# Side-chain substitutions in a minibinder against Shewanella GreAB

The starting design was a helical minibinder of 79 residues, modelled against transcription elongation factor GreAB from Shewanella.

Target sequence: MPTKAQLMQQLQAMLSVQRQTALDAAQVAHNDATNEQSVAETQYDTIGLEAAYLAHGQSQRVADIDAILQQLASLLLRDFSSDDNIALTAIITLEGGMTCWLLPACGGYKLSNDNIIVITPQSPLGKKLDGAMVNDTLDDGRKIISIS

Starting binder sequence: NDREELRKIFREIIKFFKELKKKFKDGKITEEEADEEFDKFFKKLFKKLKSEKIKRMLKILKAFFKFELQEFIRKRKYN

The binder engaged the target through helices 1 and 3. On helix 1, Phe10 lay against target Val28, Asp32, Ala51 and Leu54, while Arg7 formed salt bridges with target Asp32 and Asp45. On helix 3, Met57, Ile60, Phe64 and Phe65 covered a largely nonpolar helical surface, and Glu68 and Glu71 paired with target Arg61. Near the binder's C-terminus, Arg74 and Tyr78 reached the target's strands around Gly108.

All structures and binding effects described here were computed, and none was tested by experiment. Each candidate carried substitutions in the binder and was compared with the incumbent, the highest-ranked design at that point.

(1) The combination of p.Arg3Asn, p.Arg7Ile and p.Ala63Ile ranked far below the starting design. Arg3 had rested against target Gln37, and Ala63 had grazed target Thr21. Isoleucine could not reproduce the salt bridges of Arg7, a plausible cost beside an acidic patch. However, the candidate could not be placed reliably on the target, so its new contacts were unknown.

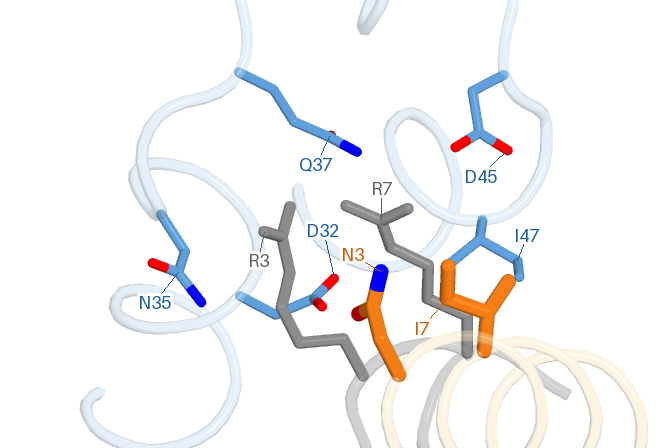
p.Arg3Asn and p.Arg7Ile laid onto the earlier pose near target Asp32, Gln37 and Asp45, with old side chains gray, new ones orange and target residues blue. Throughout, dashed lines are the polar contacts of just the one model drawn; the text follows the consensus of the predictions, so the two can differ.

(2) With p.Glu4Tyr, p.Phe64Tyr and p.Asn79Ser, computed binding went up, and this candidate became the incumbent. Tyr64 kept the phenylalanine's contacts with target Ala22, Ala25 and Gln58, adding a hydroxyl that may suit this partly polar site. Position 4 stayed off the interface, and Ser79 gave up a hydrogen bond to the backbone of target Gly107. Elsewhere, binder Arg3 gained a salt bridge to target Asp45, while Glu71 lost its own to target Arg61. These mixed changes did not clearly explain the gain.

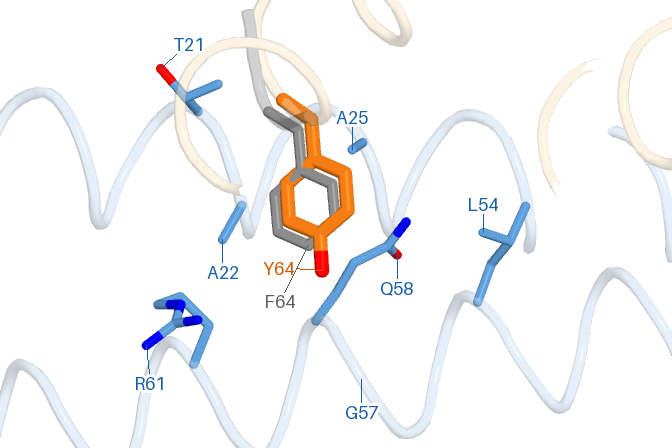
p.Phe64Tyr among target Ala22, Ala25, Gln58 and Arg61.

(3) A candidate carrying p.Arg7Lys, p.Phe10Leu and p.Tyr64Arg was predicted to bind much more weakly. In the incumbent, Arg7 only brushed target Ile47, but Phe10 covered target Val28, Ala29 and Leu54, and Tyr64 covered the two target alanines at 22 and 25. Removing both rings may have undermined the nonpolar center of the interface, although no dependable pose emerged to show it.

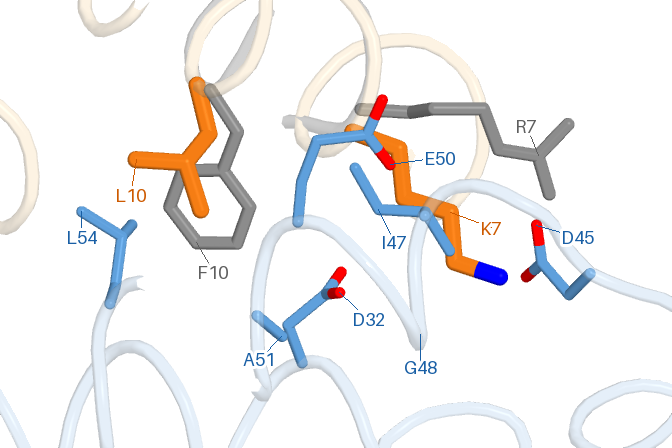
p.Phe10Leu and p.Arg7Lys laid onto the earlier pose near target Asp32, Ile47, Ala51 and Leu54.

(4) Together, p.Leu6Phe, p.Phe67Trp and p.Glu68Asp were strongly disfavored by the calculation. Leu6 had leaned on target Asp32, Phe67 had met target Gln18 and Arg61, and Glu68 had paired with that same arginine. Larger rings might have crowded the interface, and the shorter acid might have fallen short of its partner, but the modelled placement was too uncertain to tell.

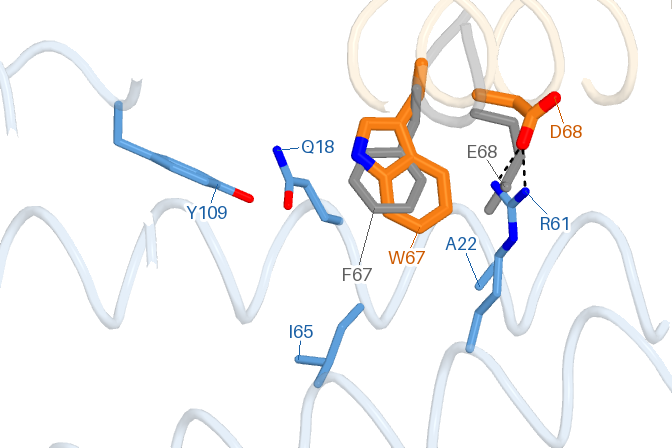
p.Phe67Trp and p.Glu68Asp near target Gln18, Ala22 and Arg61.

(5) The single reversion p.Ser79Asn left the ranking essentially unchanged, and the incumbent kept its serine. Ser79 had no lasting partner, and Asn79 only skimmed target Gly107, Thr120, Gln122 and Ser123. The terminal residue thus appeared to matter little, suggesting that the gain in candidate 2 came from position 4, position 64 or both.

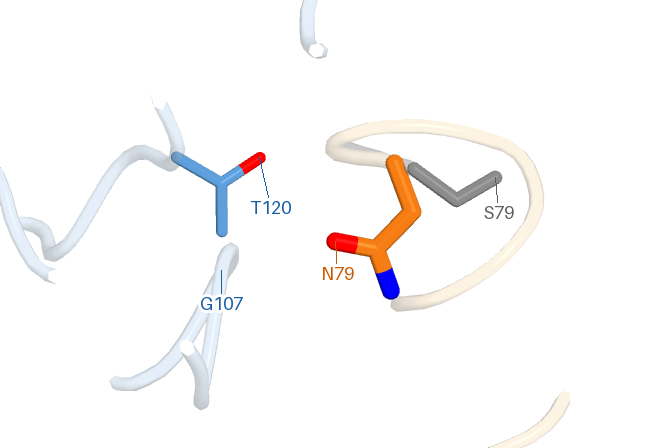
p.Ser79Asn beside target Gly107 and Thr120.

(6) The set p.Arg7Met, p.Phe10His and p.Phe67Ala ranked lower. Met7 spread across target Ile47, Glu50, Ala51 and Leu54, where the arginine had made little contact. His10 kept target Leu54 and hydrogen-bonded to Gln58 but left Val28 and Ala29, while Ala67 no longer reached target Gln18 or Arg61. Binder Ile14 and Phe65 also lost contacts. The new interactions apparently did not repay the lost coverage.

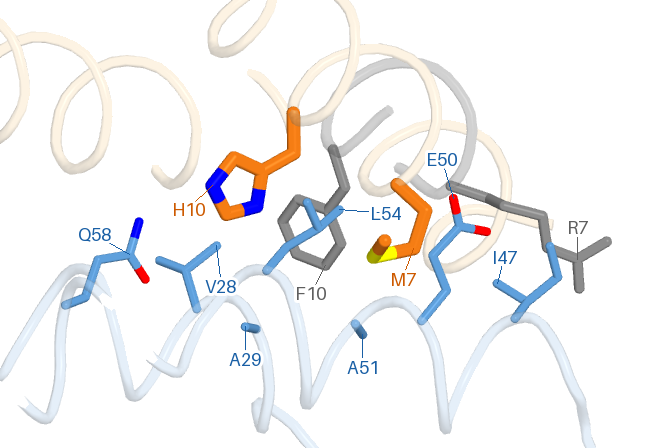
p.Phe10His and p.Arg7Met near target Val28, Ile47, Leu54 and Gln58.

(7) Computed binding went down with p.Lys53Arg, p.Arg74His and p.Lys75Ile. Arg74 had hydrogen-bonded to the backbone of target Gly107 and lain along Gly108 and Tyr109, whereas the shorter His74 retained only Gly108. Arg53 lost a marginal contact with target Asn35. Ile75 removed a positive charge near target Arg61, which should have helped, so the lost reach at position 74 seemed the likelier cost.

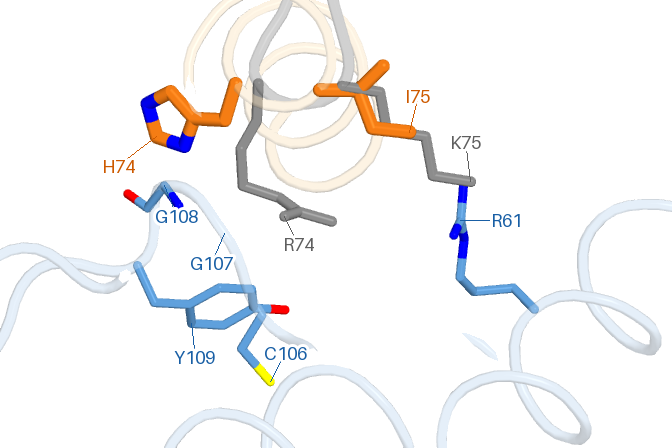
p.Arg74His and p.Lys75Ile near target Arg61, Gly107, Gly108 and Tyr109.

(8) The candidate with p.Lys18Pro, p.Ile60Leu and p.Phe65Tyr ranked worse. Leu60 held target Asp24 and Val28 but ceded Ala25 to binder Leu61, and Tyr65 only grazed target Leu54, against which the phenylalanine had sat firmly. Pro18 lost a faint contact with target Tyr53 and put a poor helix former into helix 1, where Arg3 and Arg11 both lost salt bridges. Looser packing or a disturbed helix could each have contributed.

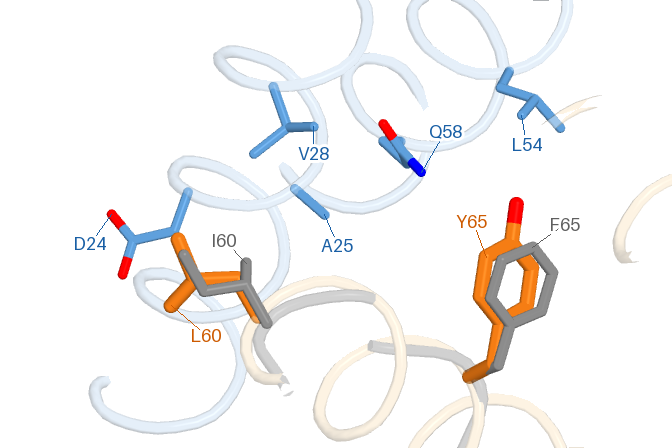
p.Ile60Leu and p.Phe65Tyr against target Asp24, Ala25, Val28 and Leu54.

(9) On its own, p.Glu71Asp was predicted to bind more tightly and gave the next incumbent. Glu71 had touched target Arg61 without pairing with it, whereas Asp71 formed a salt bridge. The shorter side chain probably held its carboxylate in a better position. Binder Arg74 also moved its hydrogen bond from target Gly107 to Tyr109, and Arg3 lost its salt bridge to target Asp45.

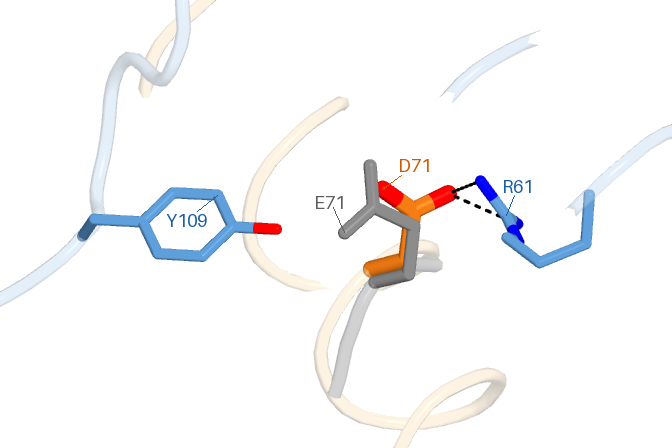
p.Glu71Asp with target Arg61 and Tyr109.

(10) Combining p.Arg3Tyr, p.Met57Leu and p.Tyr78Leu sent computed binding sharply down. Tyr3 traded light contacts around target Gln37 for one with Asn35, and Leu57 met target Val28 as the methionine had. Leu78 stayed on target Gly107 and Gly108 but no longer reached Ile117. Glycines leave backbone exposed, which a flat ring probably covers better than a branched chain. Binder Arg11 and Ile14 also lost contacts, so the cause may have been shared.

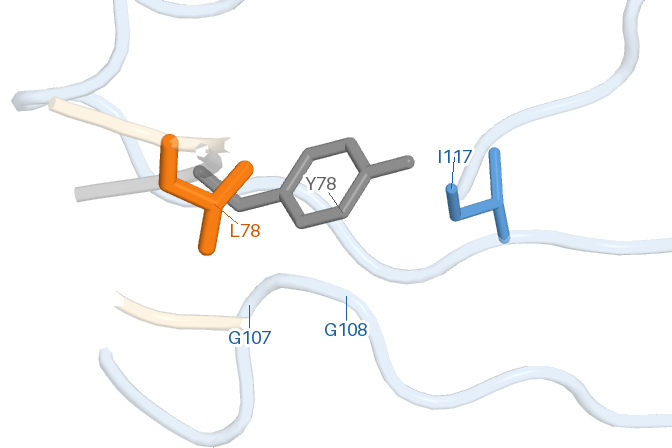
p.Tyr78Leu near target Gly107, Gly108 and Ile117.

(11) With p.Leu6Ala, p.Arg74Trp and p.Tyr78Asp, the design ranked far lower. Ala6 scarcely reached target Asp32, the leucine's partner. Trp74 bonded to the backbone of target Gly107 and covered Gly108 and Ile117, but abandoned Tyr109. Asp78 left the tyrosine's site for target Ser123, and binder Arg11 lost its polar links to target Thr46 and Glu50. Tryptophan seemed unable to replace what the arginine and tyrosine had supplied together.

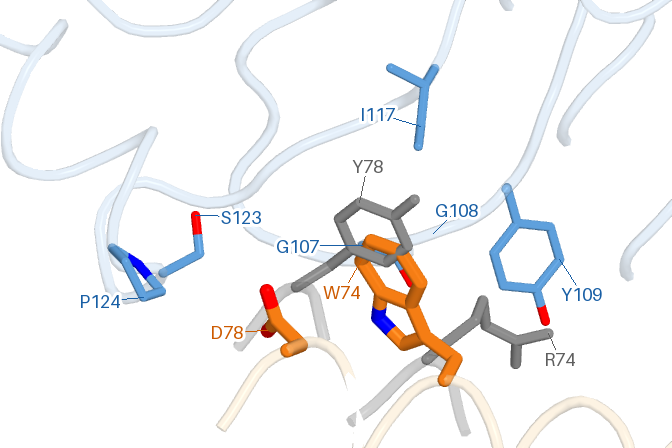
p.Arg74Trp and p.Tyr78Asp near target Gly107, Tyr109, Ile117 and Ser123.

(12) Tested alone, p.Tyr64Arg was heavily disfavored by the calculation. Arg64 preserved the contacts with target Ala22, Ala25 and Gln58, added Thr21 and even hydrogen-bonded to Gln58. However, it put a positive charge over the alanines and close to target Arg61, while binder Arg11 lost its salt bridge to target Glu50. Repulsion and partial burial of the charge probably outweighed the added contacts, and may also have hurt candidate 3.

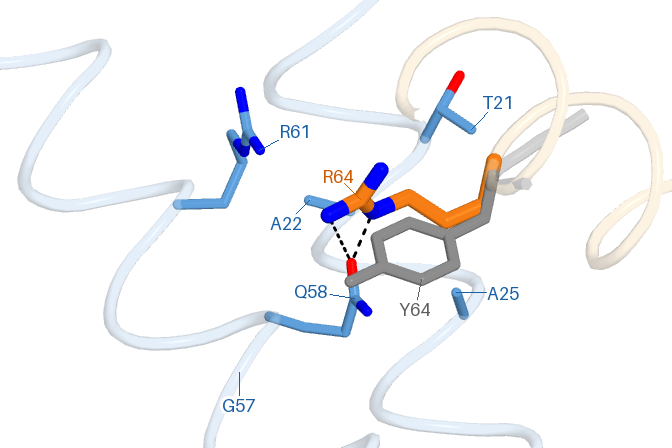
p.Tyr64Arg among target Thr21, Ala22, Ala25, Gln58 and Arg61.

(13) The lone substitution p.Ala63Ile ranked worse. Ile63 pressed against target Thr21, which the alanine had only brushed, and binder Arg74 gained contact with target Gly107, but Leu6 came away from target Asp32. The added bulk may have shifted the binder, or the beta-branched residue may have suited the helix less well than alanine.

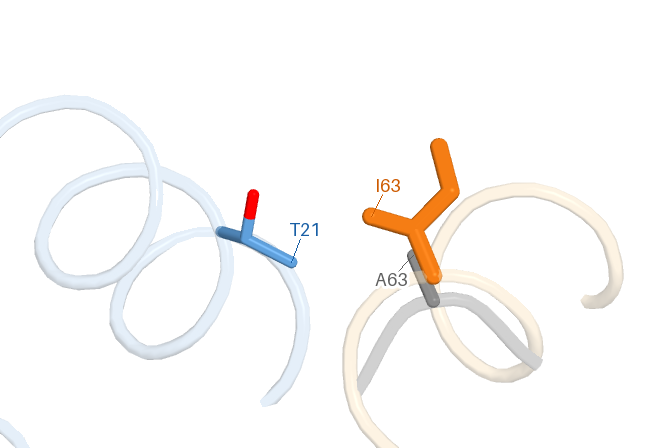
p.Ala63Ile beside target Thr21.

(14) A candidate with p.Tyr64Gly, p.Phe65Tyr and p.Tyr78Phe was predicted to bind more weakly. Gly64 left the tyrosine's site around target Ala25 nearly bare, binder Glu68 lost its salt bridge to target Arg61, and Phe10 lost target Val28. Tyr65 kept target Leu54, while Phe78 kept the tyrosine's contacts and gained a backbone hydrogen bond to target Thr120. The missing ring at position 64 was therefore the most plausible cause.

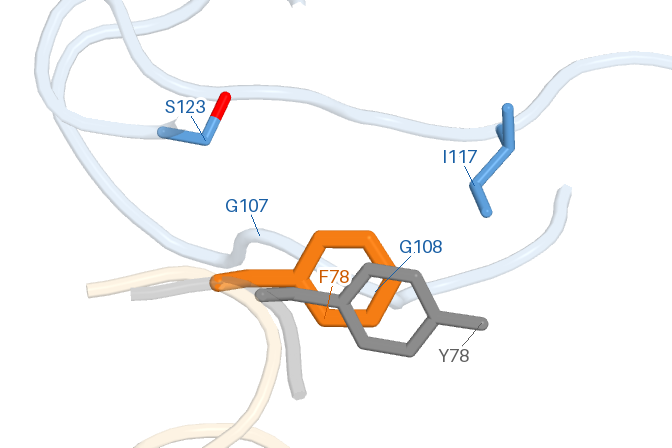
p.Tyr78Phe against target Gly107, Gly108 and Ile117.

(15) The substitutions p.Arg3Asn, p.Phe10Lys and p.Lys77Tyr together lowered computed binding. Asn3 met target Glu36, and Tyr77 grazed target Pro124, where the lysine had no partner. Lys10 formed a salt bridge with target Asp32 and kept Leu54, but uncovered Val28, Ala29 and Ala51. As with histidine, a polar interaction seemed a poor exchange for the phenyl ring.

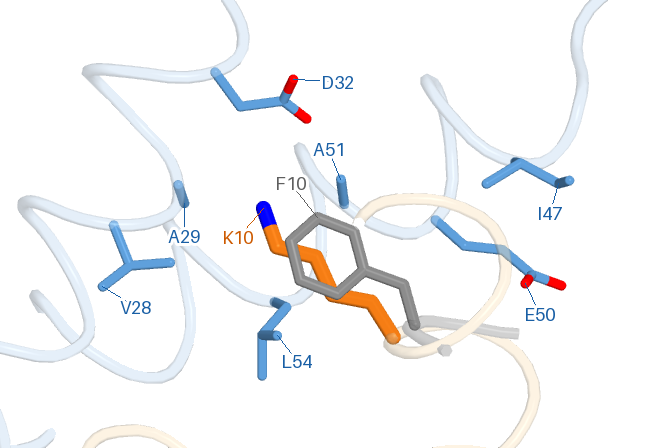
p.Phe10Lys near target Val28, Asp32, Ala51 and Leu54.

(16) The combination of p.Arg3Asn, p.Phe67Ile and p.Lys75Trp ranked higher and replaced the incumbent. Asn3 hydrogen-bonded to target Asn35 in place of the arginine's glancing contacts. Ile67 kept target Gln18 and added Thr21. Trp75 had no regular partner, but it removed the lysine's charge from beside target Arg61. Each change was plausibly useful, though none was tested alone, and binder Arg11 lost its hydrogen bond to target Thr46.

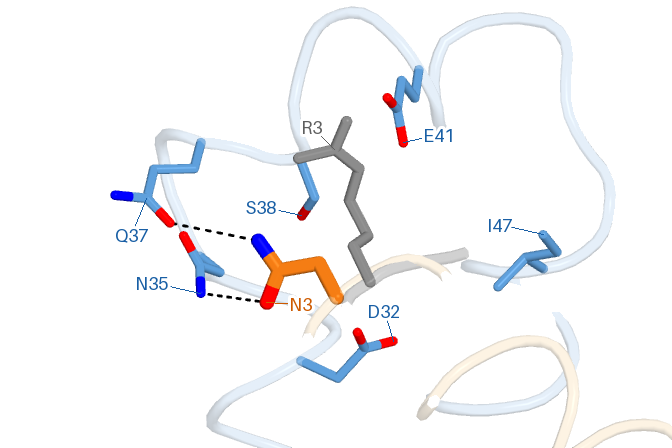
p.Arg3Asn near target Asp32, Asn35, Gln37 and Ser38.

(17) With p.Ile60Leu, p.Ala63Ile and p.Tyr64Phe, the ranking fell steeply. Ile60 had lain on target Asp24, Ala25 and Val28, Ala63 beside target Thr21, and Tyr64 across target Ala22, Ala25, Gln58 and Arg61. The calculation found no trustworthy arrangement for the new complex. Ile63 had already been unfavorable alone, and reshaping its neighbors on the same helix may have compounded that.

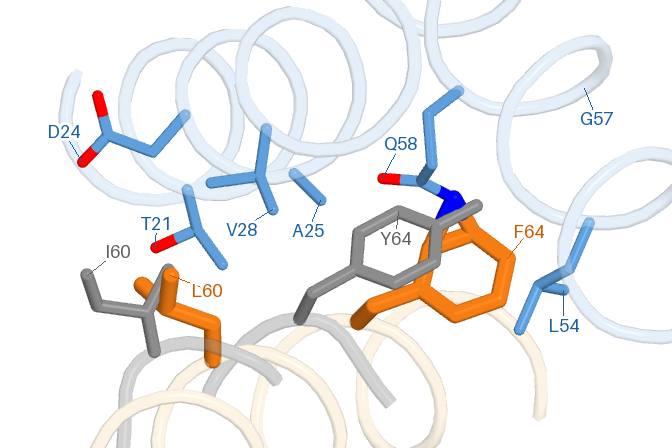
p.Tyr64Phe and p.Ile60Leu near target Asp24, Ala25, Val28 and Gln58.

Candidate 16 was the best design overall, ranking far above the start with a confidently predicted interface. It carried p.Arg3Asn, p.Glu4Tyr, p.Phe64Tyr, p.Phe67Ile, p.Glu71Asp, p.Lys75Trp and p.Asn79Ser.

Final binder sequence: NDNYELRKIFREIIKFFKELKKKFKDGKITEEEADEEFDKFFKKLFKKLKSEKIKRMLKILKAYFKIELQDFIRWRKYS

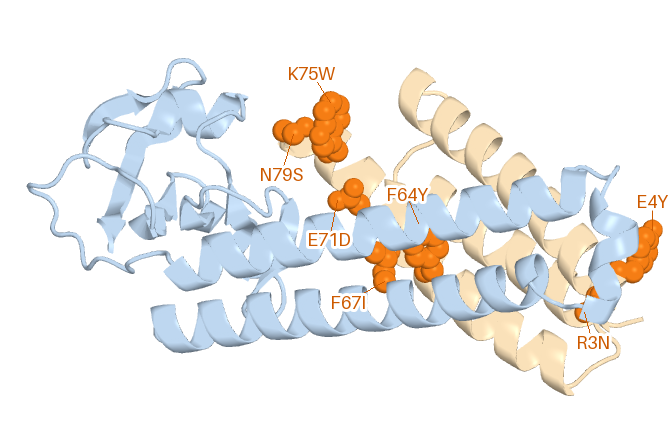
The final complex, with the target pale blue, the binder pale orange and side chains that differ from the start as orange spheres.

The predictions favored a binder that covered the target's Ala22, Ala25, Val28, Ala51 and Leu54 with aromatic and aliphatic side chains: phenylalanine at 10 and 65, isoleucine at 60 and tyrosine at 64. Around that center, they favored complementary charge, with Glu68 and Asp71 facing target Arg61, Arg7 facing target Asp32 and Glu41, and Arg11 facing target Glu50. At the target's strands, the preferred design used a long hydrogen-bond donor at 74 and an aromatic ring at 78. Asparagine at 3, isoleucine at 67 and an uncharged residue at 75 were supported only as a group.

The clearest things to avoid were arginine at 64, close to target Arg61, and the bulk of isoleucine at 63. Candidates that gave up the ring at 10, 64 or 78 all ranked lower, even when they gained a hydrogen bond or salt bridge in its place, though most of that evidence came from combined substitutions.